# Mutating a minibinder against an LpdD-like chaperone-like protein

A lone phenylalanine lies among the leucines of a largely helical binding site, bordered by charged side chains. The site belongs to the target, an LpdD-like chaperone-like domain-containing protein from Bacillota, and the binder is a 66-residue miniprotein.

Target sequence: MLSATITVGSLPYAVTAAITLCGKDAAVVIGGGEVPHVGAAALALPRPSLKNHGGISATASVLCVTGHKEDLLARAAALRLASRLNTSVLVSVGLHLDHATPDDIVRLQANFERLLDKTETWLLEN

Starting binder: QRFSAREQVPGAFIFWAVAQNRDDPAEAERLLQELADRGFPVNPDLRRAILDAIRSGGDLDFDDDQ

The two are predicted to dock like this:
């Protein structure tokens, strides 16, 4: 199985994706902030777009660890990757920053978006 | 709520960030406003949906990508 690790930013704003290709499918574990973990996971499946004839969209199923709020983020990331790649994608997300200021949140968000861009590019190329 | 998968990522991120950091709805609303002043979140309909979820103590719901 082919794999890669991509990191964007530095502590405490670092975000990392561990990517594994499982045949045509992908598994992506995303951790970031002070304590990487598994907060939530989503499996997204590609499908023909209901709105854009000839386009690709996706549907997702979500699991969330009790007390965690990353479920929508894992879901959104999985939907984005599956629709772009036209393949099944499993995404796990665990983000944590204690007492995050607005500036901390903006920095972490920018790094997370760049990480998804880089992950998408790597998956498209391999 | 109907947002593309690409639009959902920044919305889900800000909801996670606000919900993780503020239990008090008034403090959560102030944080959301400070983030908006810094150019976050990305569109008015999504910002309103996040605010409504915060005020109700509920979750933000997105449709699957269409």
């Amino acid at each position: 199985m082919l794999s890669a690790t991509i990191t964007v930013g530095s502590l405490p704003y670092a975000v990392t994706a561990a990517i594994t290709l499982c045949g045509k499918d992908a598994a992506v574990v995303i951790g970031g902030g002070e304590v990487p973990h598994v907060g939530a996971a989503a499996l997204a499946l590609p499908r023909p777009s209901l709105k854009n004839h000839g386009g690709i969209s996706a549907t997702a199923s979500v699991l969330c660890v009790t007390g965690h709020k990353e479920d929508l983020l894992a879901r959104a990331a999985a939907l984005r990757l599956a629709s772009r790649l036209n393949t099944s994608v499993l995404v796990s997300v665990g983000l944590h920053l204690d007492h995050a200021t607005p500036d901390d949140i903006v920095r972490l968000q920018a790094n997370f978006e760049r990480l998804l861009d880089k992950t998408e590019t790597w998956l498209l190329e391999n | 709520q109907r947002f593309s998968a690409r639009e959902q990522v920044p919305g889900a991120f800000i909801f996670w960030a606000v919900a993780q950091n503020r239990d008090d709805p008034a403090e959560a609303e102030r944080l959301l406003q400070e983030l908006a002043d810094r150019g976050f979140p990305v569109n008015p309909d999504l910002r309103r949906a996040i605010l409504d979820a915060i005020r109700s103590g509920g979750d933000l719901d997105f449709d699957d990508d269409q």

The binder's first helix lays Val9 and Phe13 against that phenylalanine, target Phe112. Its second helix covers target Pro102, Ile105 and Val106, and its acidic C-terminal tail runs past target Leu72 and Arg75.

All structures and effects on binding here are a model's plausible guesses, not measurements. Each step makes a mutation in the parent, the best binder so far, and only an improvement is carried forward.

## Step 1: Asp64→Ser

Asp64→Ser, in the tail, is predicted to be harmless but no help, so the parent stays. Aspartate forms a hydrogen bond with target Thr59 and a salt bridge with Arg75, while serine finds no lasting partner. Binder Asp63 takes over the salt bridge, which may offset the loss.

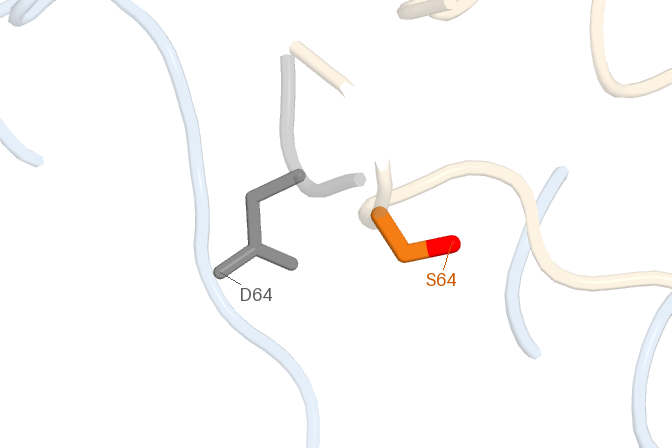
Asp64→Ser, with the parent laid onto the new pose, the old side chain gray and the new orange; target residues, blue elsewhere, are too distant to draw. Only one of the repeated predictions is pictured each time, with dashes for its possible hydrogen bonds; only those that persist from model to model count as bonds in the text.

## Step 2: Asp59→Glu

Asp59→Glu is computed to be neutral and is not kept. This tail aspartate only grazes target Lys69, and glutamate makes no persistent contact. The mutation preserves the charge and gives up little at the interface.

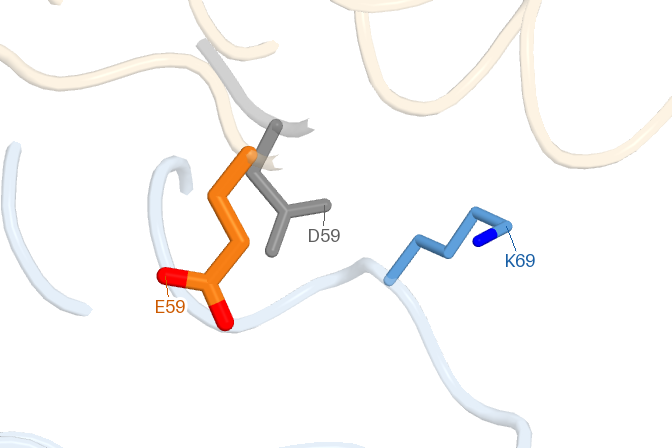
Asp59→Glu beside target Lys69.

## Step 3: Leu60→Met

Next along the tail, Leu60→Met is predicted to be very harmful. Leucine rests against target Leu72, whereas the methionine variant cannot be placed reliably on the target. The more flexible side chain may anchor the tail poorly.

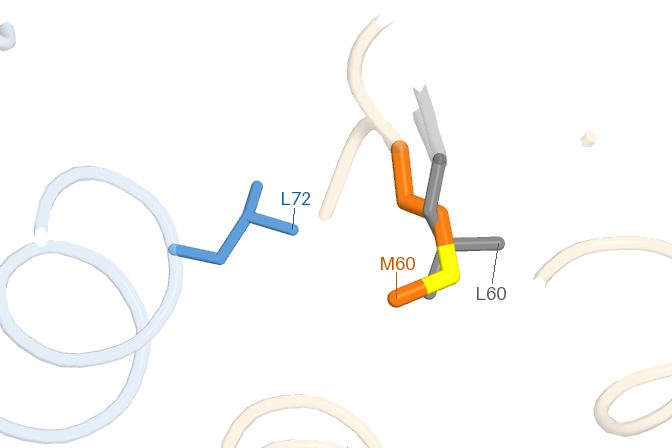
Leu60→Met with target Leu72.

## Step 4: Phe62→Asp

Phe62→Asp is predicted to be harmless, without improving on the parent. Phe62 bonds to target Arg75 through its backbone, while aspartate holds no stable contact. Several other contacts lapse, including binder Leu60 on target Leu72, but binder Phe40 gains target Val106, perhaps compensating.

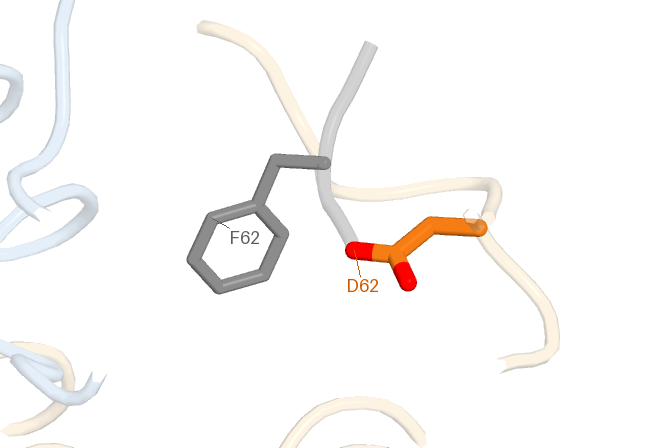
Phe62→Asp, with the parent overlaid on the new pose and no target residue near enough to draw.

## Step 5: Glu34→Phe

In the second helix, Glu34→Phe is computed to be strongly unfavorable. Glutamate lies against target Pro102, and the ring reaches Asp103 and Val106 as well. However, binder Leu35 and Arg38 lose their hold on that proline, suggesting that the added bulk displaces well-seated neighbors.

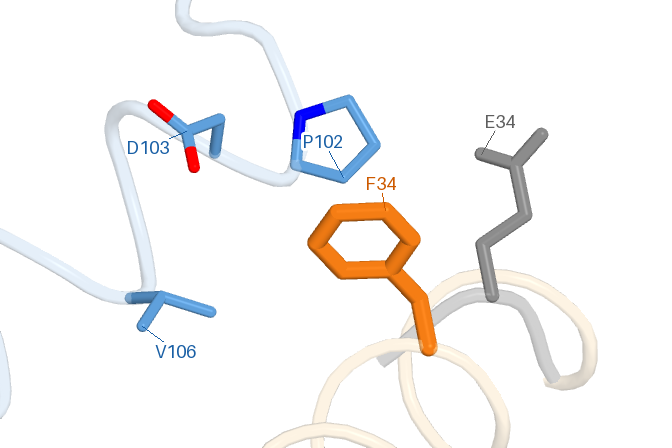
Glu34→Phe with target Pro102, Asp103 and Val106.

## Step 6: Leu60→Pro

Leu60→Pro is predicted to be helpful, and this variant becomes the parent. Proline keeps leucine's contact with target Leu72, and binder Asp59 joins it there. Binder Phe40 gains target Val106, although binder Asp64 releases target Thr59 and Arg75. Because its ring restricts the backbone, proline may steady the tail while still offering a nonpolar surface.

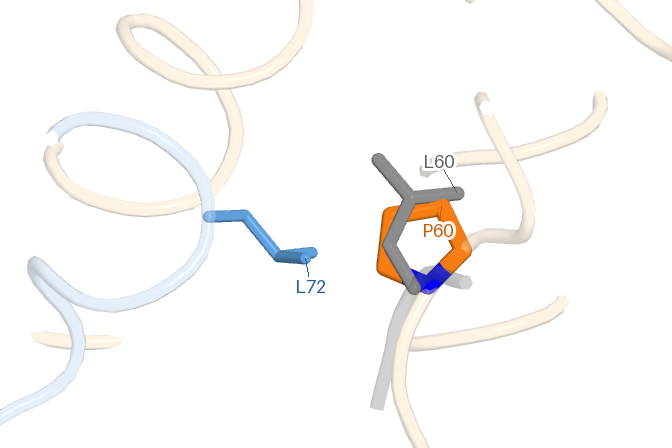
Leu60→Pro with target Leu72.

## Step 7: Phe40→Leu

Phe40→Leu, in the loop after the second helix, is computed to be favorable and joins Pro60 in the parent. Phenylalanine touches target Val106 and Gln109, whereas leucine keeps only Val106. Elsewhere, binder Gln66 settles against target Leu50. The smaller aliphatic side chain may fit more comfortably beside the valine.

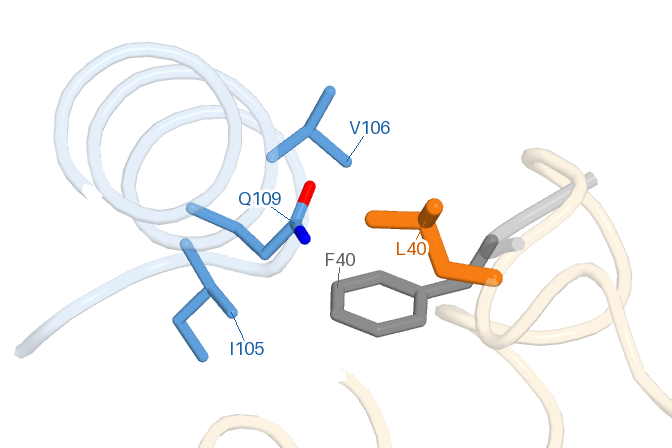
Phe40→Leu with target Ile105, Val106 and Gln109.

## Step 8: Phe15→Ile

In the first helix, Phe15→Ile is predicted to be severely harmful. Either residue touches target Leu72, but binder Arg6 loses its salt bridge to target Glu120. The hydrogen bonds that the parent's Gln20 makes to the backbone of target Gly67 and Lys69 also disappear. Shorter and β-branched, isoleucine may seat the helix differently.

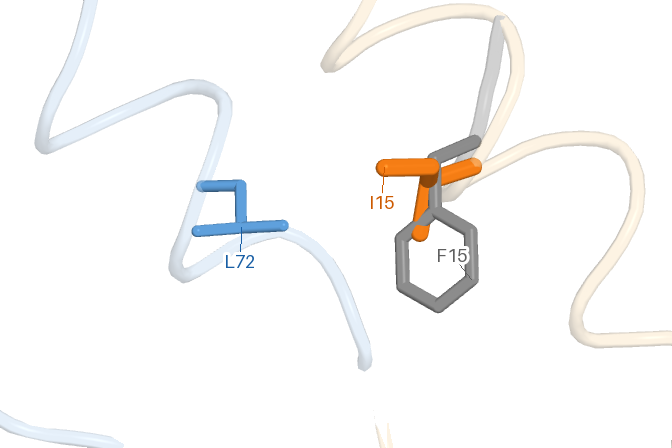
Phe15→Ile with target Leu72.

## Step 9: Asp59→Arg

The charge reversal Asp59→Arg is computed to be highly unfavorable. Aspartate touches target Leu72 and sits near the similarly charged Asp71, with which arginine forms a salt bridge. Yet binder Ala5, Arg6 and Gln8 lose target Leu79, Glu120 and Arg75, respectively. The attractive local pairing seems to come at the first helix's expense.

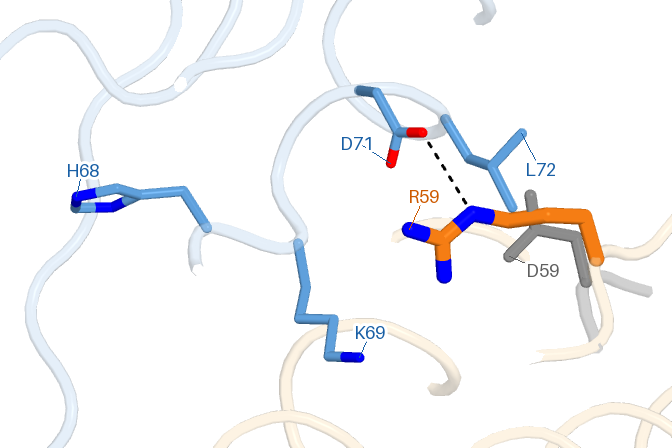
Asp59→Arg with target His68, Lys69, Asp71 and Leu72.

## Step 10: Asn21→Tyr

Asn21→Tyr, late in the first helix, is predicted to be harmful. Asparagine brushes target Leu97 and Ala100, but tyrosine settles against nothing on the target. Binder Gln20 loses its bonds to the target backbone, so the large ring may disturb this end of the helix.

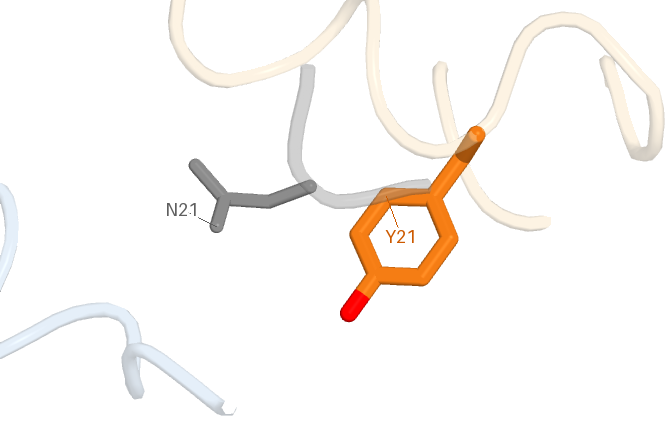
Asn21→Tyr, with the parent overlaid on the new pose and no target residue within drawing range.

## Step 11: Gln8→Asp

Early in the same helix, Gln8→Asp is computed to be unfavorable. Glutamine hydrogen-bonds to target Arg75, while aspartate merely skims Ala76, probably too short to reach the arginine despite its complementary charge. Binder Ala5 also leaves target Leu79 and Arg80.

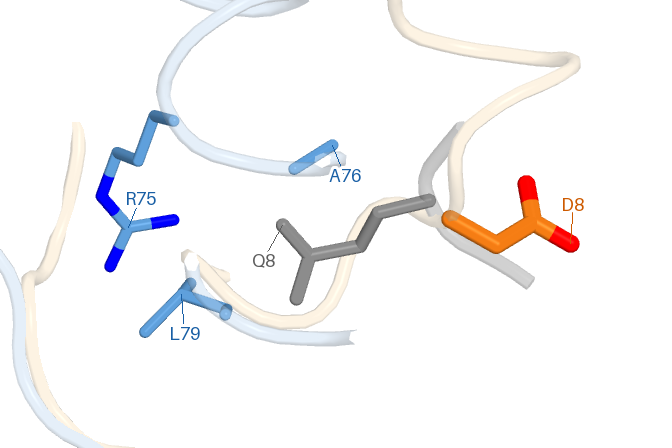
Gln8→Asp with target Arg75, Ala76 and Leu79.

## Step 12: Asp61→Asn

Asp61→Asn is predicted to be very harmful. Neither residue at this tail position has a stable target contact, yet the binder shifts, and its Ala5, Gln8 and Phe13 lose target Leu79, Arg75 and Leu95, respectively. The local contacts do not explain why.

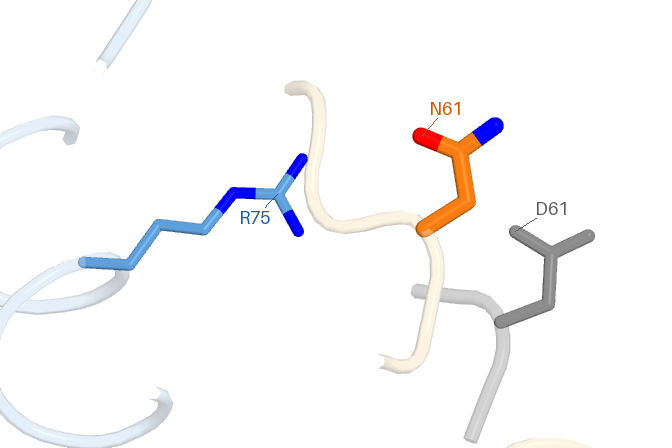
Asp61→Asn with target Arg75.

## Step 13: Ala19→Trp

Enlarging a first-helix residue with Ala19→Trp is computed to be unfavorable. Tryptophan, like alanine, lies against target Lys69, which binder Phe15 and Asp59 now engage too. Binder Gln20, however, loses its bonds to the target backbone, possibly because the indole crowds this edge of the site.

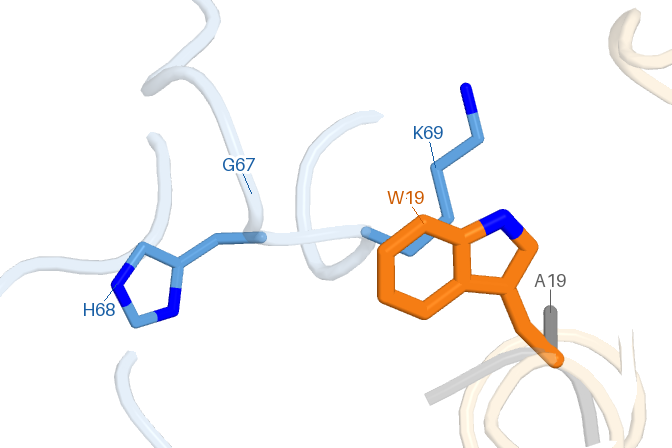
Ala19→Trp with target Gly67, His68 and Lys69.

## Step 14: Pro60→Ala

A strongly harmful effect is predicted for Pro60→Ala. Alanine scarcely reaches target Leu72, where proline sits snugly. Binder Phe62 moves onto that leucine, but binder Arg6 loses target Asp117 and binder Gln20 releases the target backbone. Taken with leucine and methionine, this suggests that position 60 needs nonpolar bulk with limited flexibility.

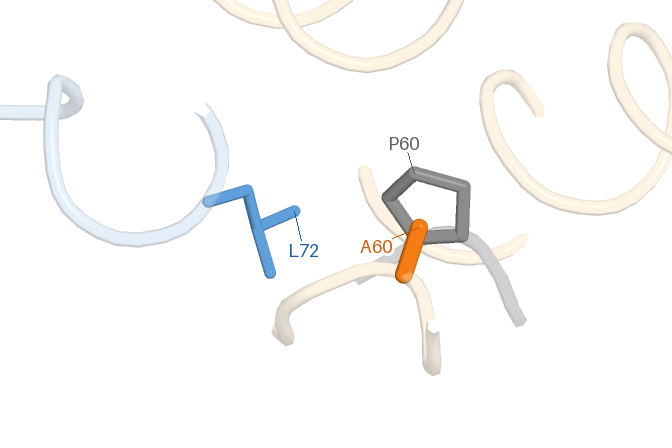
Pro60→Ala with target Leu72.

## Step 15: Val9→His

Val9→His is computed to be severely unfavorable. Valine nestles among target Ala76, Phe112 and Leu116, and with histidine the model finds no dependable binding arrangement. A larger, polar ring probably cannot fit this hydrophobic pocket.

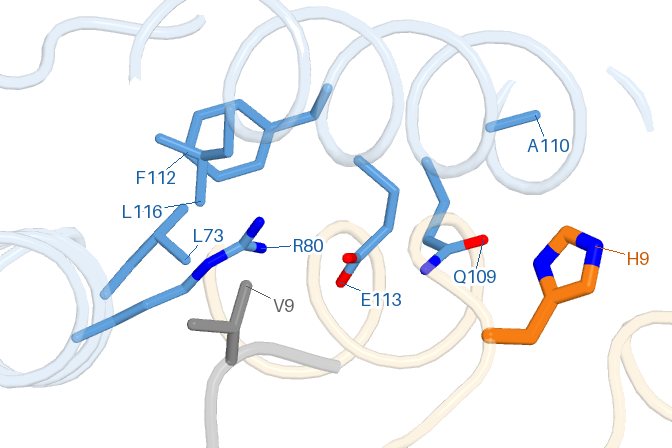
Val9→His laid onto the parent's pose, with nearby target residues including Leu73, Phe112 and Leu116.

## Step 16: Phe13→Asn

One helical turn along, Phe13→Asn is predicted to be highly harmful. Phenylalanine spans target Leu73, Leu95, Leu108, Gln109 and Phe112, whereas the variant's placement is uncertain. A small amide would presumably leave this mostly nonpolar hollow unfilled.

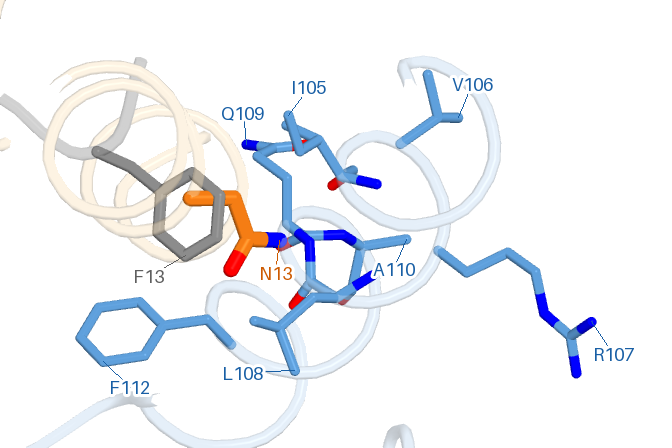
Phe13→Asn laid onto the parent's pose, with target residues including Leu108, Gln109 and Phe112.

## Step 17: Ala12→Phe

Ala12→Phe is computed to be unfavorable. The ring meets the same target residues as alanine, Leu72 and Leu73. Contacts appear near the binder's N-terminus, while its Gln66 loses packing against target Leu50. A methyl group may be all that fits comfortably under the helix here.

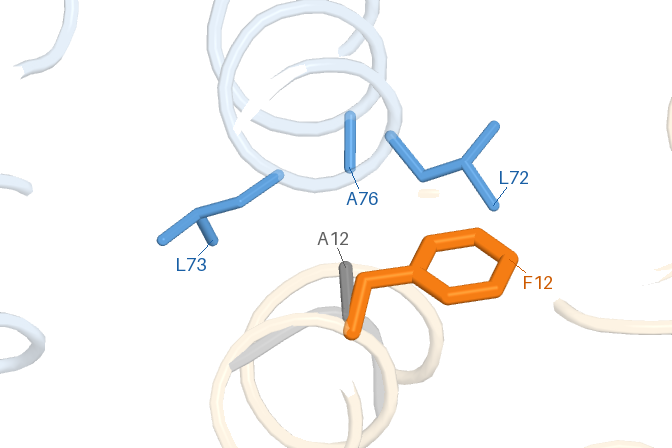
Ala12→Phe with target Leu72, Leu73 and Ala76.

## Step 18: Asp59→Asn

Removing a charge with Asp59→Asn is predicted to be harmful. Asparagine keeps target Leu72 and turns the like-charge pairing with Asp71 into a hydrogen bond, but binder Ala5 and Gln20 lose contacts. Glutamate is tolerated in an earlier parent and arginine fares very poorly, so negative charge here may help position the tail.

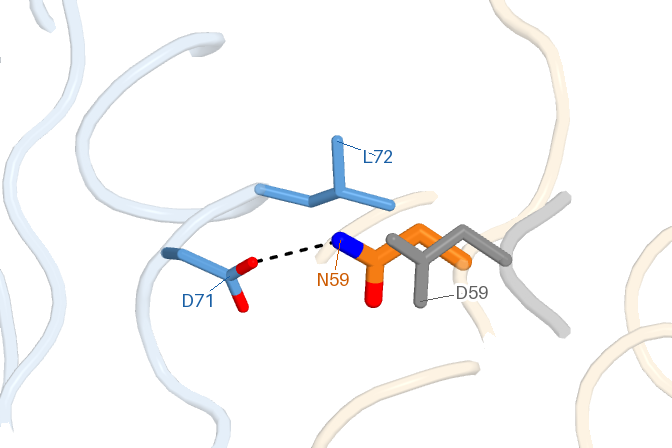
Asp59→Asn with target Asp71 and Leu72.

## Step 19: Ala19→Glu

For Ala19→Glu, the computed effect is unfavorable. Glutamate touches target Lys69 as alanine does, without forming a salt bridge, and binder Ala5 lifts off target Leu79 and Arg80. Together with tryptophan, this points to a preference for a small residue.

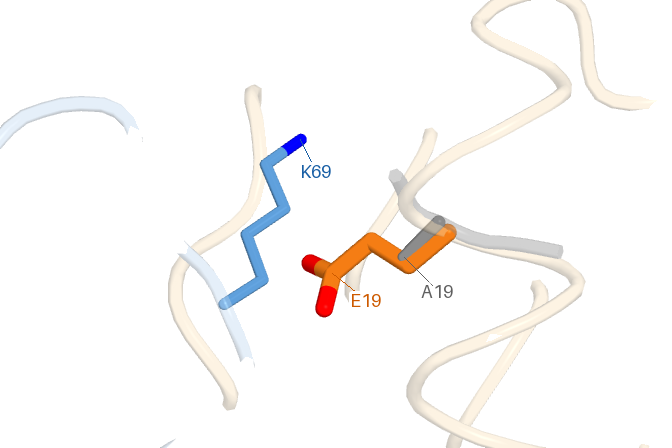
Ala19→Glu with target Lys69.

## The resulting design: Phe40→Leu/Leu60→Pro

The best design is the one from step 7, Phe40→Leu/Leu60→Pro. It is computed to be far more favorable than the starting binder, and its interface is modelled with confidence.

Final binder: QRFSAREQVPGAFIFWAVAQNRDDPAEAERLLQELADRGLPVNPDLRRAILDAIRSGGDPDFDDDQ

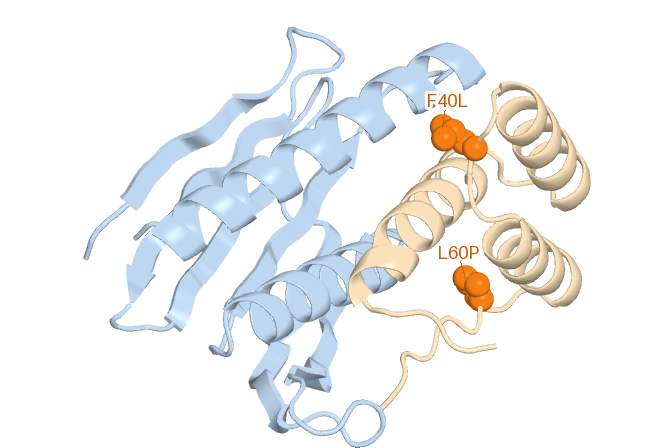
The final complex, with the target pale blue, the binder pale orange, and binder Leu40 and Pro60 as orange spheres.

## What this target wants from a binder

The predictions favor a closely fitted hydrophobic face on the first helix. Binder Val9 and Phe13 supply compact and aromatic packing around target Phe112, Phe15 is preferred to isoleucine at target Leu72, and positions 12 and 19 do best small. Binder Trp16, Leu31 and Leu35 extend the nonpolar interface, although no step tests them.

At the rim, the models favor glutamine's reach from binder position 8 to target Arg75. Binder Arg6 pairs with target Asp117 and Glu120, and binder Gln20 bonds to the target backbone. Neither is mutated, but many poorer variants lose some of these contacts. In the binder's loops, the predicted preferences are leucine at 40, proline at 60 and acidic residues at 59 and 61, while positions 62 and 64 each tolerate a substitution in the starting design.

The predictions argue against polar residues in the hydrophobic center, added bulk at binder positions 12, 19, 21 and 34, and any new local contact that costs the first helix its fit.